The target is a DUF3293 domain-containing protein from Pseudoalteromonas.

Target sequence: MNDIDKNVKSDFIPTSLWHSYKDVYFYPFSPIAHYINGAIISLWNPHADILSRKENKLTEQKNITSLSRLNVPIHYLFGGNHDMSYRELSISVDISLQLAQKISIRFNQRAFYFLDNNRITLYNSDNLEQNCVLDTLFTSRINRMTLPIKNTAQI

Starting minibinder sequence: NYLSEDEIKEAMGLRAEKMEEEGGEGEYSDEEIELPEDATPSEIAEAFINGKIDLFDYIVYPAQ

Backbone model:
């Protein structure tokens, strides 16, 4: 019996990384009403690889430029851990789930968040069947504390 | 410190123009600089446009 059949690419996100994505907090830069519907997608650290500040500046600009034909407002926020010692610059765009998936794949993001009237669902970008409705609402995950000087999301 | 959504969009556009003028390598001089706590919004935006800081580490918005 040949057991190499599991060389099929796995598109599921491992449990530890998935758990980290579920434990997300946000730091918005616009009124809260702009964020409660649509997608939240990170601009940084494609493939979940921690990049340097220079690399993320270039990736960020490339990703924003790729949205030049998107005819909806873009709103910025950090997504990260509870105290924002780890934080990634992200965008909120009120678009369909299908377009959100396409954009997150274009950004090489393994996961993204989709908001429906303040309710957050975490999605695997490569397999929407892997998803989780988070146990608290977006507004319960907002951090207003002073941001730490160091950001561990960048080298 | 505070920048409006329009000011953020303008700063992002100006950074994009400067990065294009310099061949896409940006203005990283070697390492990130640190601005004083009393830096003005104009000083913060200029430093960001020149690639010296990450804008969003230096601006704060009230909860809404």
């Amino acid at each position: 019996m040949n057991d190499i059949d599991k060389n099929v690419k796995s598109d599921f996100i491992p449990t530890s990384l998935w758990h980290s994505y579920k434990d997300v907090y946000f730091y918005p830069f616009s009124p809260i009403a702009h964020y409660i519907n649509g997608a939240i997608i990170s601009l940084w650290n494609p493939h979940a690889d921690i990049l340097s500040r220079k690399e993320n500046k270039l990736t960020e600009q490339k990703n924003i430029t790729s949205l030049s034909r998107l005819n909806v407002p873009i709103h910025y926020l950090f997504g990260g851990n509870h105290d924002m010692s780890y934080r990634e610059l992200s965008i909120s765009v009120d678009i369909s789930l299908q377009l959100a998936q396409k954009i997150s794949i274009r950004f090489n993001q393994r996961a993204f968040y989709f908001l429906d009237n303040n309710r957050i669902t975490l999605y695997n970008s490569d397999n929407l069947e892997q998803n989780c409705v988070l146990d608290t609402l977006f507004t319960s995950r907002i951090n207003r504390m002073t941001l730490p000087i160091k950001n561990t999301a960048q080298i | 410190n505070y920048l409006s959504e329009d000011e953020i969009k303008e700063a992002m556009g100006l950074r994009a123009e400067k990065m294009e003028e310099e061949g896409g390598e940006g203005e990283y001089s070697d390492e990130e600089i640190e601005l004083p706590e009393d830096a003005t919004p104009s000083e913060i935006a200029e430093a960001f446009i020149n690639g010296k800081i990450d804008l969003f580490d230096y601006i704060v918005y009230p909860a809404q």

Every structure and binding outcome here is a computed prediction, with no laboratory measurement behind it.

## Candidate 1: positions 5 and 12

Q: Do the binder substitutions E5->A and M12->Q compromise predicted binding relative to the template, our best design so far?

A: Yes, severely, so the starting design remains the template. Both positions lie in helix 1, where E5 hydrogen-bonds to the target's S30 and H75, and M12 rests against its I64 and Y76. Alanine cannot make those side-chain bonds, and glutamine brings a polar group to a hydrophobic patch. Either could be responsible, but the candidate has no reliable docked structure to inspect.

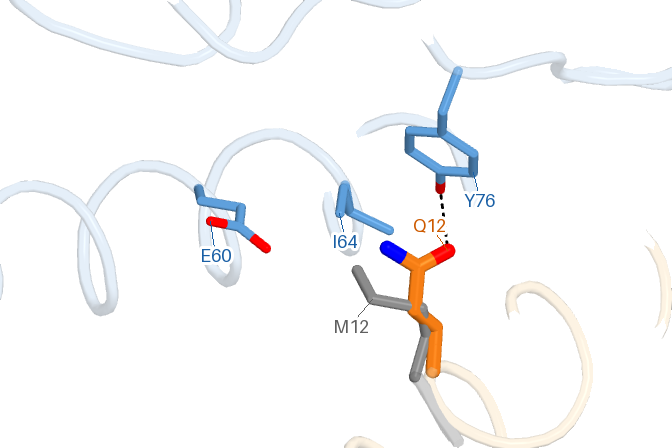
M12->Q near target E60, I64 and Y76, with the old side chain gray, the new one orange and target residues blue. Dashes in these pictures mark polar contacts in a single prediction; the text counts only contacts that most of the models share.

## Candidate 2: positions 5, 9 and 54

Q: Should a binder with E5->D, K9->G and D54->S bind worse than the template?

A: Yes, it is predicted to be far worse. No dependable binding arrangement emerges. Aspartate keeps the charge of E5 but may be too short to reach the target's S30 and H75. K9 has no steady contact, though glycine there could loosen helix 1, and loop residue D54 only grazes target Q154.

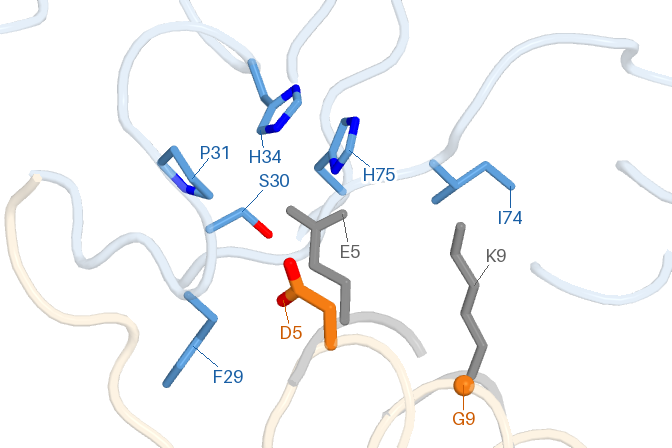
E5->D and K9->G, overlaid on the template's pose, near target S30 and H75.

## Candidate 3: positions 5 and 61

Q: How do E5->S and Y61->K alter the modelled interaction?

A: It is greatly diminished, and the binder's placement becomes uncertain. Serine has neither the reach nor the charge of E5. Near the binder's other end, lysine replaces a ring that lies against the target's F29, probably a poor trade beside an aromatic partner.

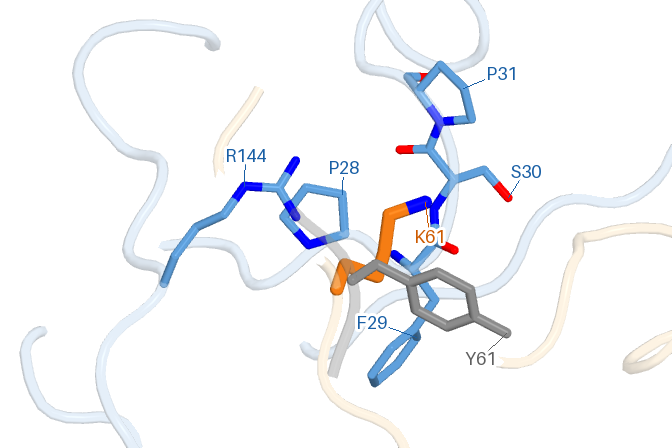
Y61->K near target P28, F29 and S30.

## Candidate 4: positions 28 and 60

Q: Are Y28->A and V60->T likely to strengthen binding?

A: Yes, the prediction improves, and this becomes the template. In the binder's loop, Y28 leans on target K57, whereas alanine only brushes K54. In helix 3, V60 has no steady partner, but the similarly shaped threonine meets target F29.

The whole binder also shifts. Its E5 loses the hydrogen bond to target S30 and settles against P73 and H75. Its I8 and M12 ease away from target Y76, and the M12 backbone gains a hydrogen bond to Q61. The benefit could come from either substitution or from the new fit they produce together.

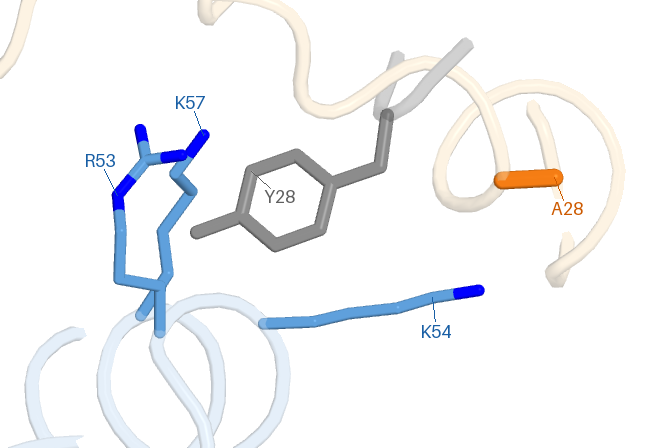
Y28->A near target R53, K54 and K57.

## Candidate 5: positions 59 and 60

Q: How does a binder with I59->F and T60->K compare with the template?

A: It probably underperforms by a wide margin. In helix 3, I59 touches the target's F29 and Y76, while T60 also touches F29. A rigid ring and a long, charged chain may overcrowd this aromatic surface, though that is a guess without a trustworthy structure.

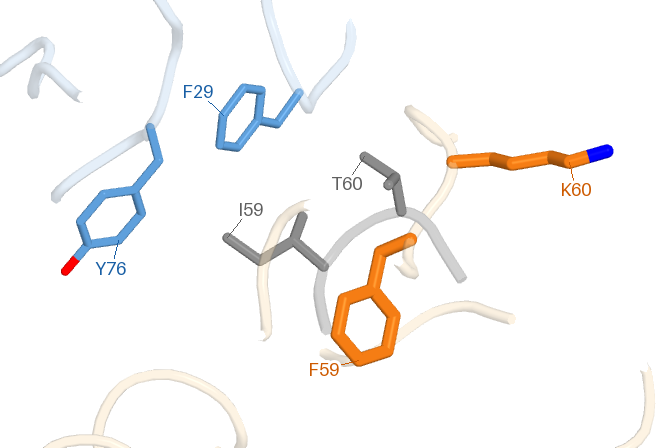
I59->F and T60->K, overlaid on the template's pose, near target F29 and Y76.

## Candidate 6: positions 16 and 30

Q: Do A16->N and D30->Y compromise predicted binding?

A: Yes, they do. Asparagine keeps the contact that A16 makes with target Q61, but is generally less comfortable in a helix. In the loop, the D30 backbone hydrogen-bonds to target R53, while tyrosine finds no lasting partner.

The binder moves again. Its I8 and M12 return to target Y76, and its E32 forms a salt bridge with K57. However, E5 loses its packing on target P73 and H75, and M12 loses its backbone bond to Q61. The losses seem to outweigh the gains.

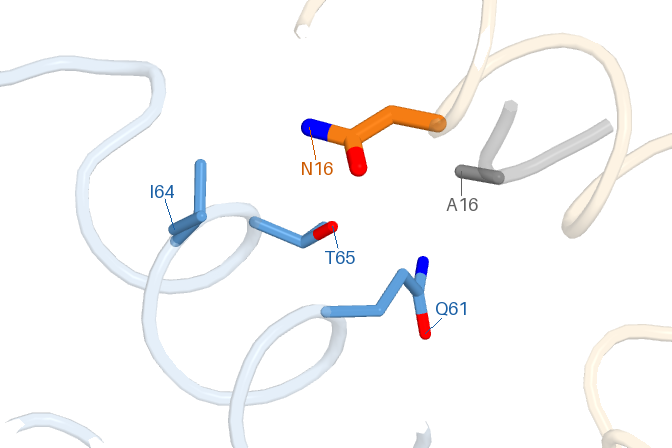
A16->N near target Q61, I64 and T65.

## Candidate 7: positions 27 and 56

Q: Should we expect weaker binding with E27->R and F56->L?

A: Yes, much weaker, with no convincing docked arrangement. F56 in helix 3 nestles among the target's Y27, F29, F78 and L147. Leucine is still hydrophobic, but lacks the broad, flat face that suits those rings. Loop residue E27 makes only glancing contact with target K54, yet reversing its charge could add repulsion.

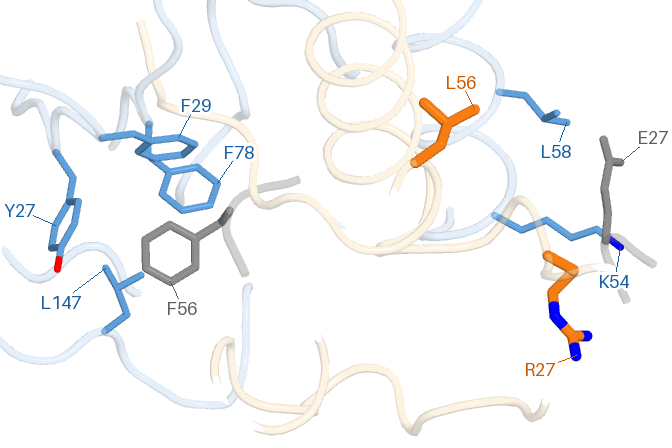
F56->L and E27->R, overlaid on the template's pose, near target Y27, F29, F78 and K54.

## Candidate 8: positions 5 and 19

Q: What do E5->I and M19->Q do to the modelled interaction?

A: They diminish it sharply, leaving the binder without a reliable position. E5 lies against the target's P73 and H75, and isoleucine removes its charge and hydrogen-bonding ability. Further along helix 1, M19 covers target K57, L58 and Q61, a surface that glutamine may be too polar to suit. Every replacement of E5 so far fares badly, though always alongside other changes.

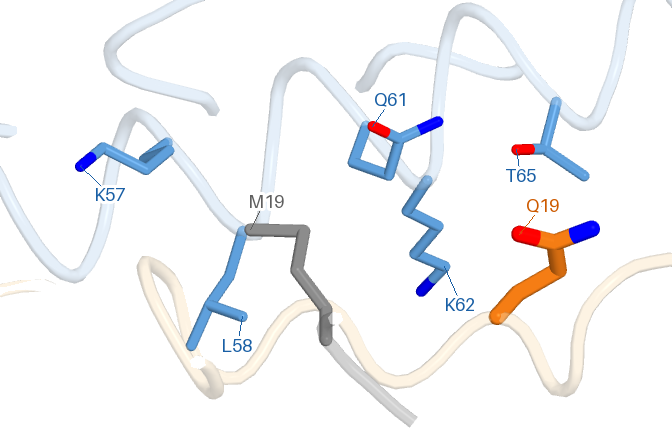
M19->Q, overlaid on the template's pose, near target K57, L58 and Q61.

## Candidate 9: positions 8 and 45

Q: Are I8->V and A45->K likely to strengthen binding?

A: Yes, they are predicted to, and both enter the template. In helix 1, I8 only skims the target's Y76, while the smaller valine sits against it, suggesting that fit matters more than bulk here. Position 45 in helix 2 makes no steady target contact as either residue, so any contribution from lysine is presumably indirect.

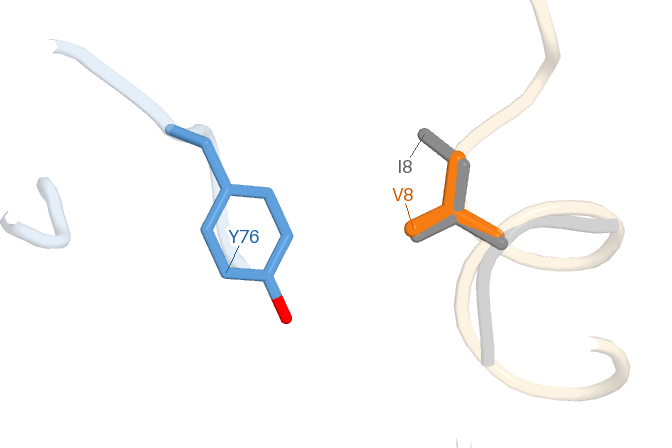
I8->V beside target Y76.

## Candidate 10: positions 15, 32 and 56

Q: How does a binder with R15->N, E32->A and F56->W measure up?

A: It probably falls far short of the template, and its docking is unresolved. R15 in helix 1 forms a salt bridge with target E60 and a hydrogen bond to Q61, and asparagine is shorter and uncharged. Alanine removes most of the E32 side chain, which reaches from the loop to target R53. Tryptophan may be too large for the space F56 fills among target Y27, F29, F78 and L147.

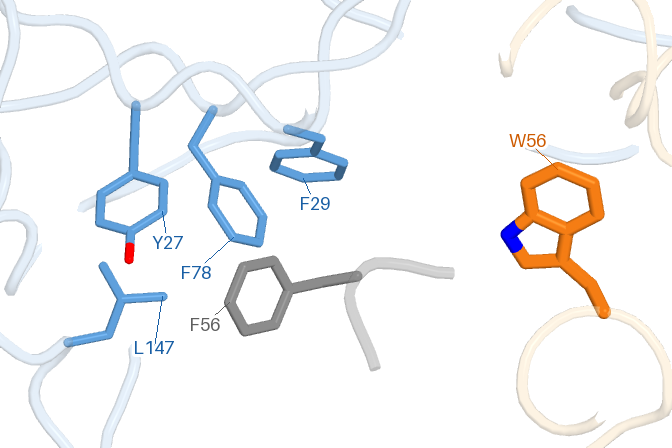
F56->W, overlaid on the template's pose, near target Y27, F29, F78 and L147.

## Candidate 11: positions 4, 28 and 55

Q: Do S4->T, A28->Y and L55->V compromise predicted binding?

A: No, they improve it, and all three carry forward. Restoring the original Y28 turns a faint touch on target K57 into real packing, plausibly because a ring can lie along lysine's hydrocarbon stem. In helix 3, valine keeps leucine's contacts with target Y76 and L89. Loop position 4 has no steady partner before or after.

Y28 offers the most visible explanation, though it is not tested alone. Its return also hints that candidate 4's gain need not have come from removing it.

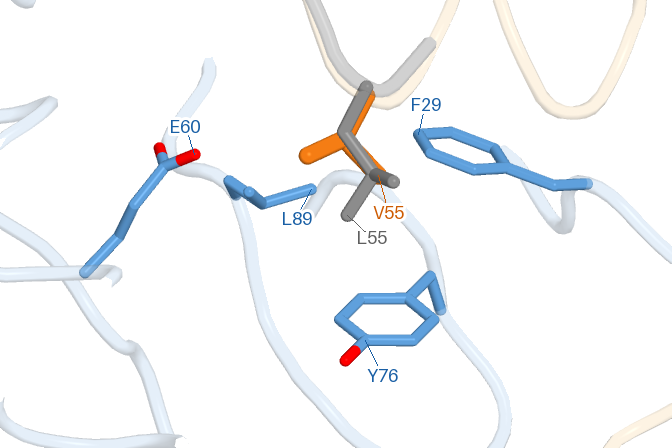
L55->V near target F29, E60, Y76 and L89.

## Candidate 12: positions 49 and 59

Q: Should a binder with I49->V and I59->F bind worse than the template?

A: Yes, it is predicted to. Phenylalanine reaches the same target residues as I59, F29 and Y76, and binder M12 even regains Y76. Position 49 in helix 2 has no steady target contact either way. The contacts do not explain the decline; an awkward ring fit or looser packing within the binder might.

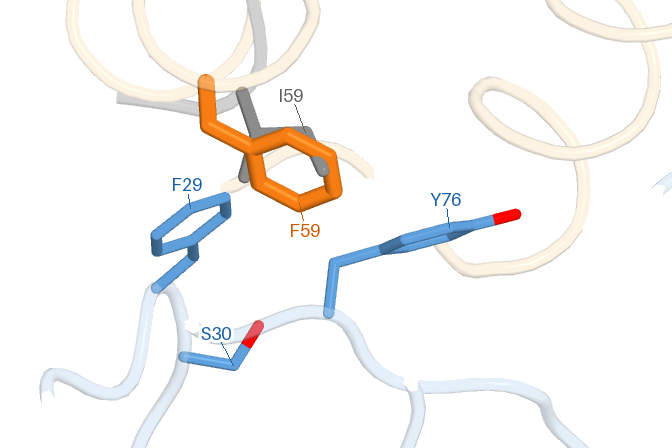
I59->F near target F29, S30 and Y76.

## Candidate 13: positions 30, 55 and 59

Q: How do D30->E, V55->L and I59->F alter the modelled interaction?

A: It is strongly diminished. D30 rests against target K54, whereas the longer glutamate gives up that contact and bonds to R53 through its backbone. L55 still meets target Y76 and L89, and F59 still meets F29 and Y76. Added bulk in helix 3 may strain the fit, but these modest contact changes hardly account for so large a drop.

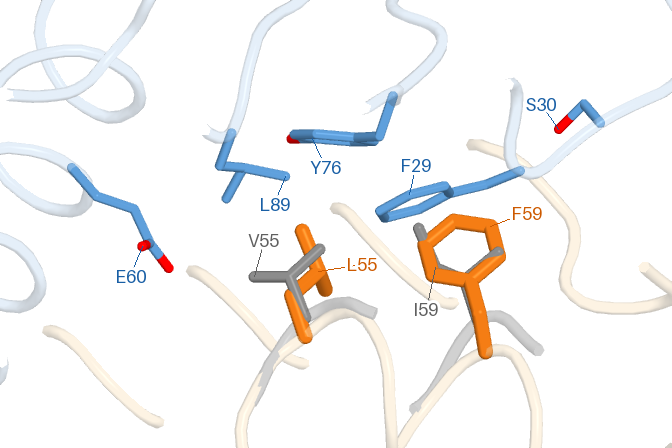
V55->L and I59->F near target F29, Y76 and L89.

## Candidate 14: positions 30 and 59

Q: Are D30->E and I59->F likely to strengthen binding when V55 stays in place?

A: No, they probably weaken it greatly. This time no credible docked structure shows what becomes of the binder's contacts with target K54, F29 and Y76. Leucine at 55 is therefore not needed for a large drop. Since I59->F costs less in candidate 12, lengthening D30 may add to the damage.

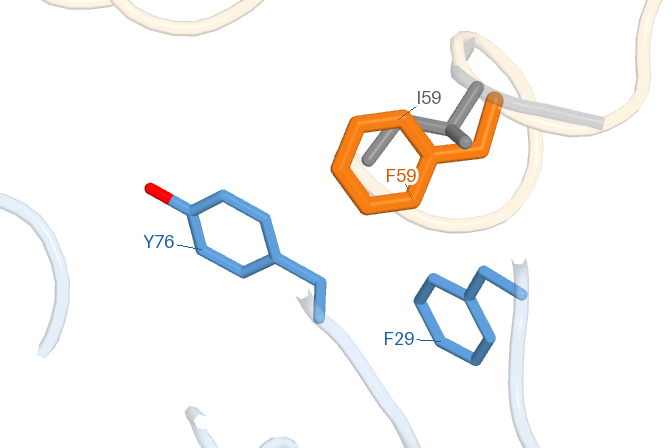
I59->F, overlaid on the template's pose, near target F29 and Y76.

## Candidate 15: positions 59 and 60

Q: How does a binder with I59->F and T60->V compare with the template?

A: It probably underperforms. F59 again touches the target's F29 and Y76, but returning to valine at 60 loses that position's contact with F29. Binder M12 picks up target Y76, and binder D54 gains a salt bridge with R53, yet these do not compensate. Extra contacts do not guarantee a better prediction.

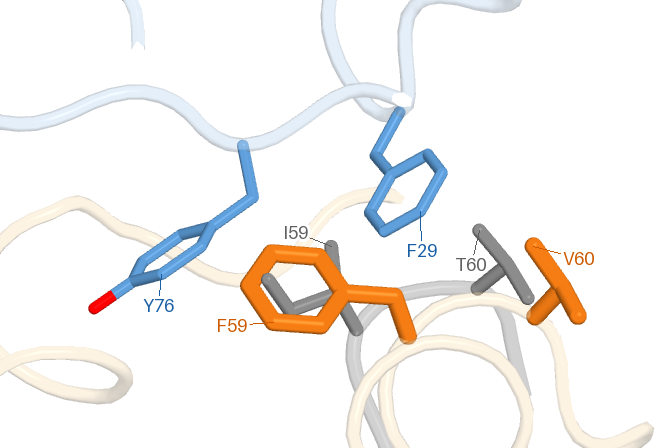
I59->F and T60->V near target F29 and Y76.

## Candidate 16: positions 15 and 28

Q: Do R15->F and Y28->F compromise predicted binding?

A: Yes, heavily, and the binder cannot be placed with confidence. Phenylalanine can replace neither R15's salt bridge with target E60 nor its hydrogen bond to Q61. At 28, the ring that meets target K57 remains and only the hydroxyl goes. Losing arginine is the likelier cause, although the pair is not separated.

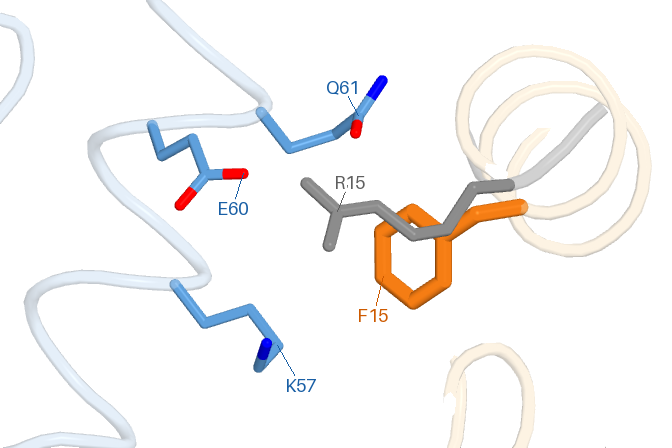
R15->F near target K57, E60 and Q61.

## What the predictions favor

The best design is candidate 11, predicted to be far better than the start and with a confidently modelled interface. It carries S4->T, I8->V, A45->K, L55->V and V60->T, with Y28 restored.

Final sequence: NYLTEDEVKEAMGLRAEKMEEEGGEGEYSDEEIELPEDATPSEIKEAFINGKIDVFDYITYPAQ

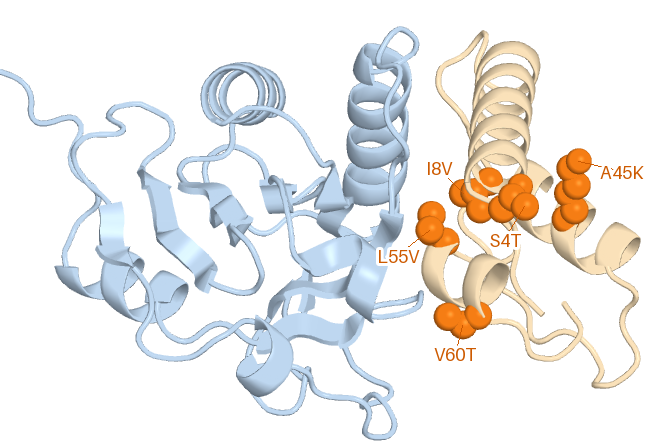
The final complex, with the target pale blue, the binder pale orange and side chains that differ from the start as orange spheres.

Every candidate combines substitutions, so preferences at individual positions are inferences.

Along helix 1, the predictions favor glutamate at 5 for the target's H75 and P73, and a compact valine at 8 for its Y76. They also favor arginine at 15 for target E60 and Q61, a small alanine at 16, and flexible, hydrophobic methionines at 12 and 19 for target I64 and L58, respectively.

In the binder's loop, Y28, D30 and E32 suit the target's positively charged K57, K54 and R53, with the backbone of binder G51 also bonding to K57.

In helix 3, the predictions favor phenylalanine at 56 for the target's Y27, F29, F78 and L147. Around it go compact, branched side chains: V55 against target Y76 and L89, I59 against F29 and Y76, and T60 against F29.

They argue against replacing the binder's E5 or R15, making its methionines polar, resizing F56 or enlarging D30. Phenylalanine at 59 is also best avoided, since every candidate carrying it falls behind, even when it touches the same target residues as isoleucine.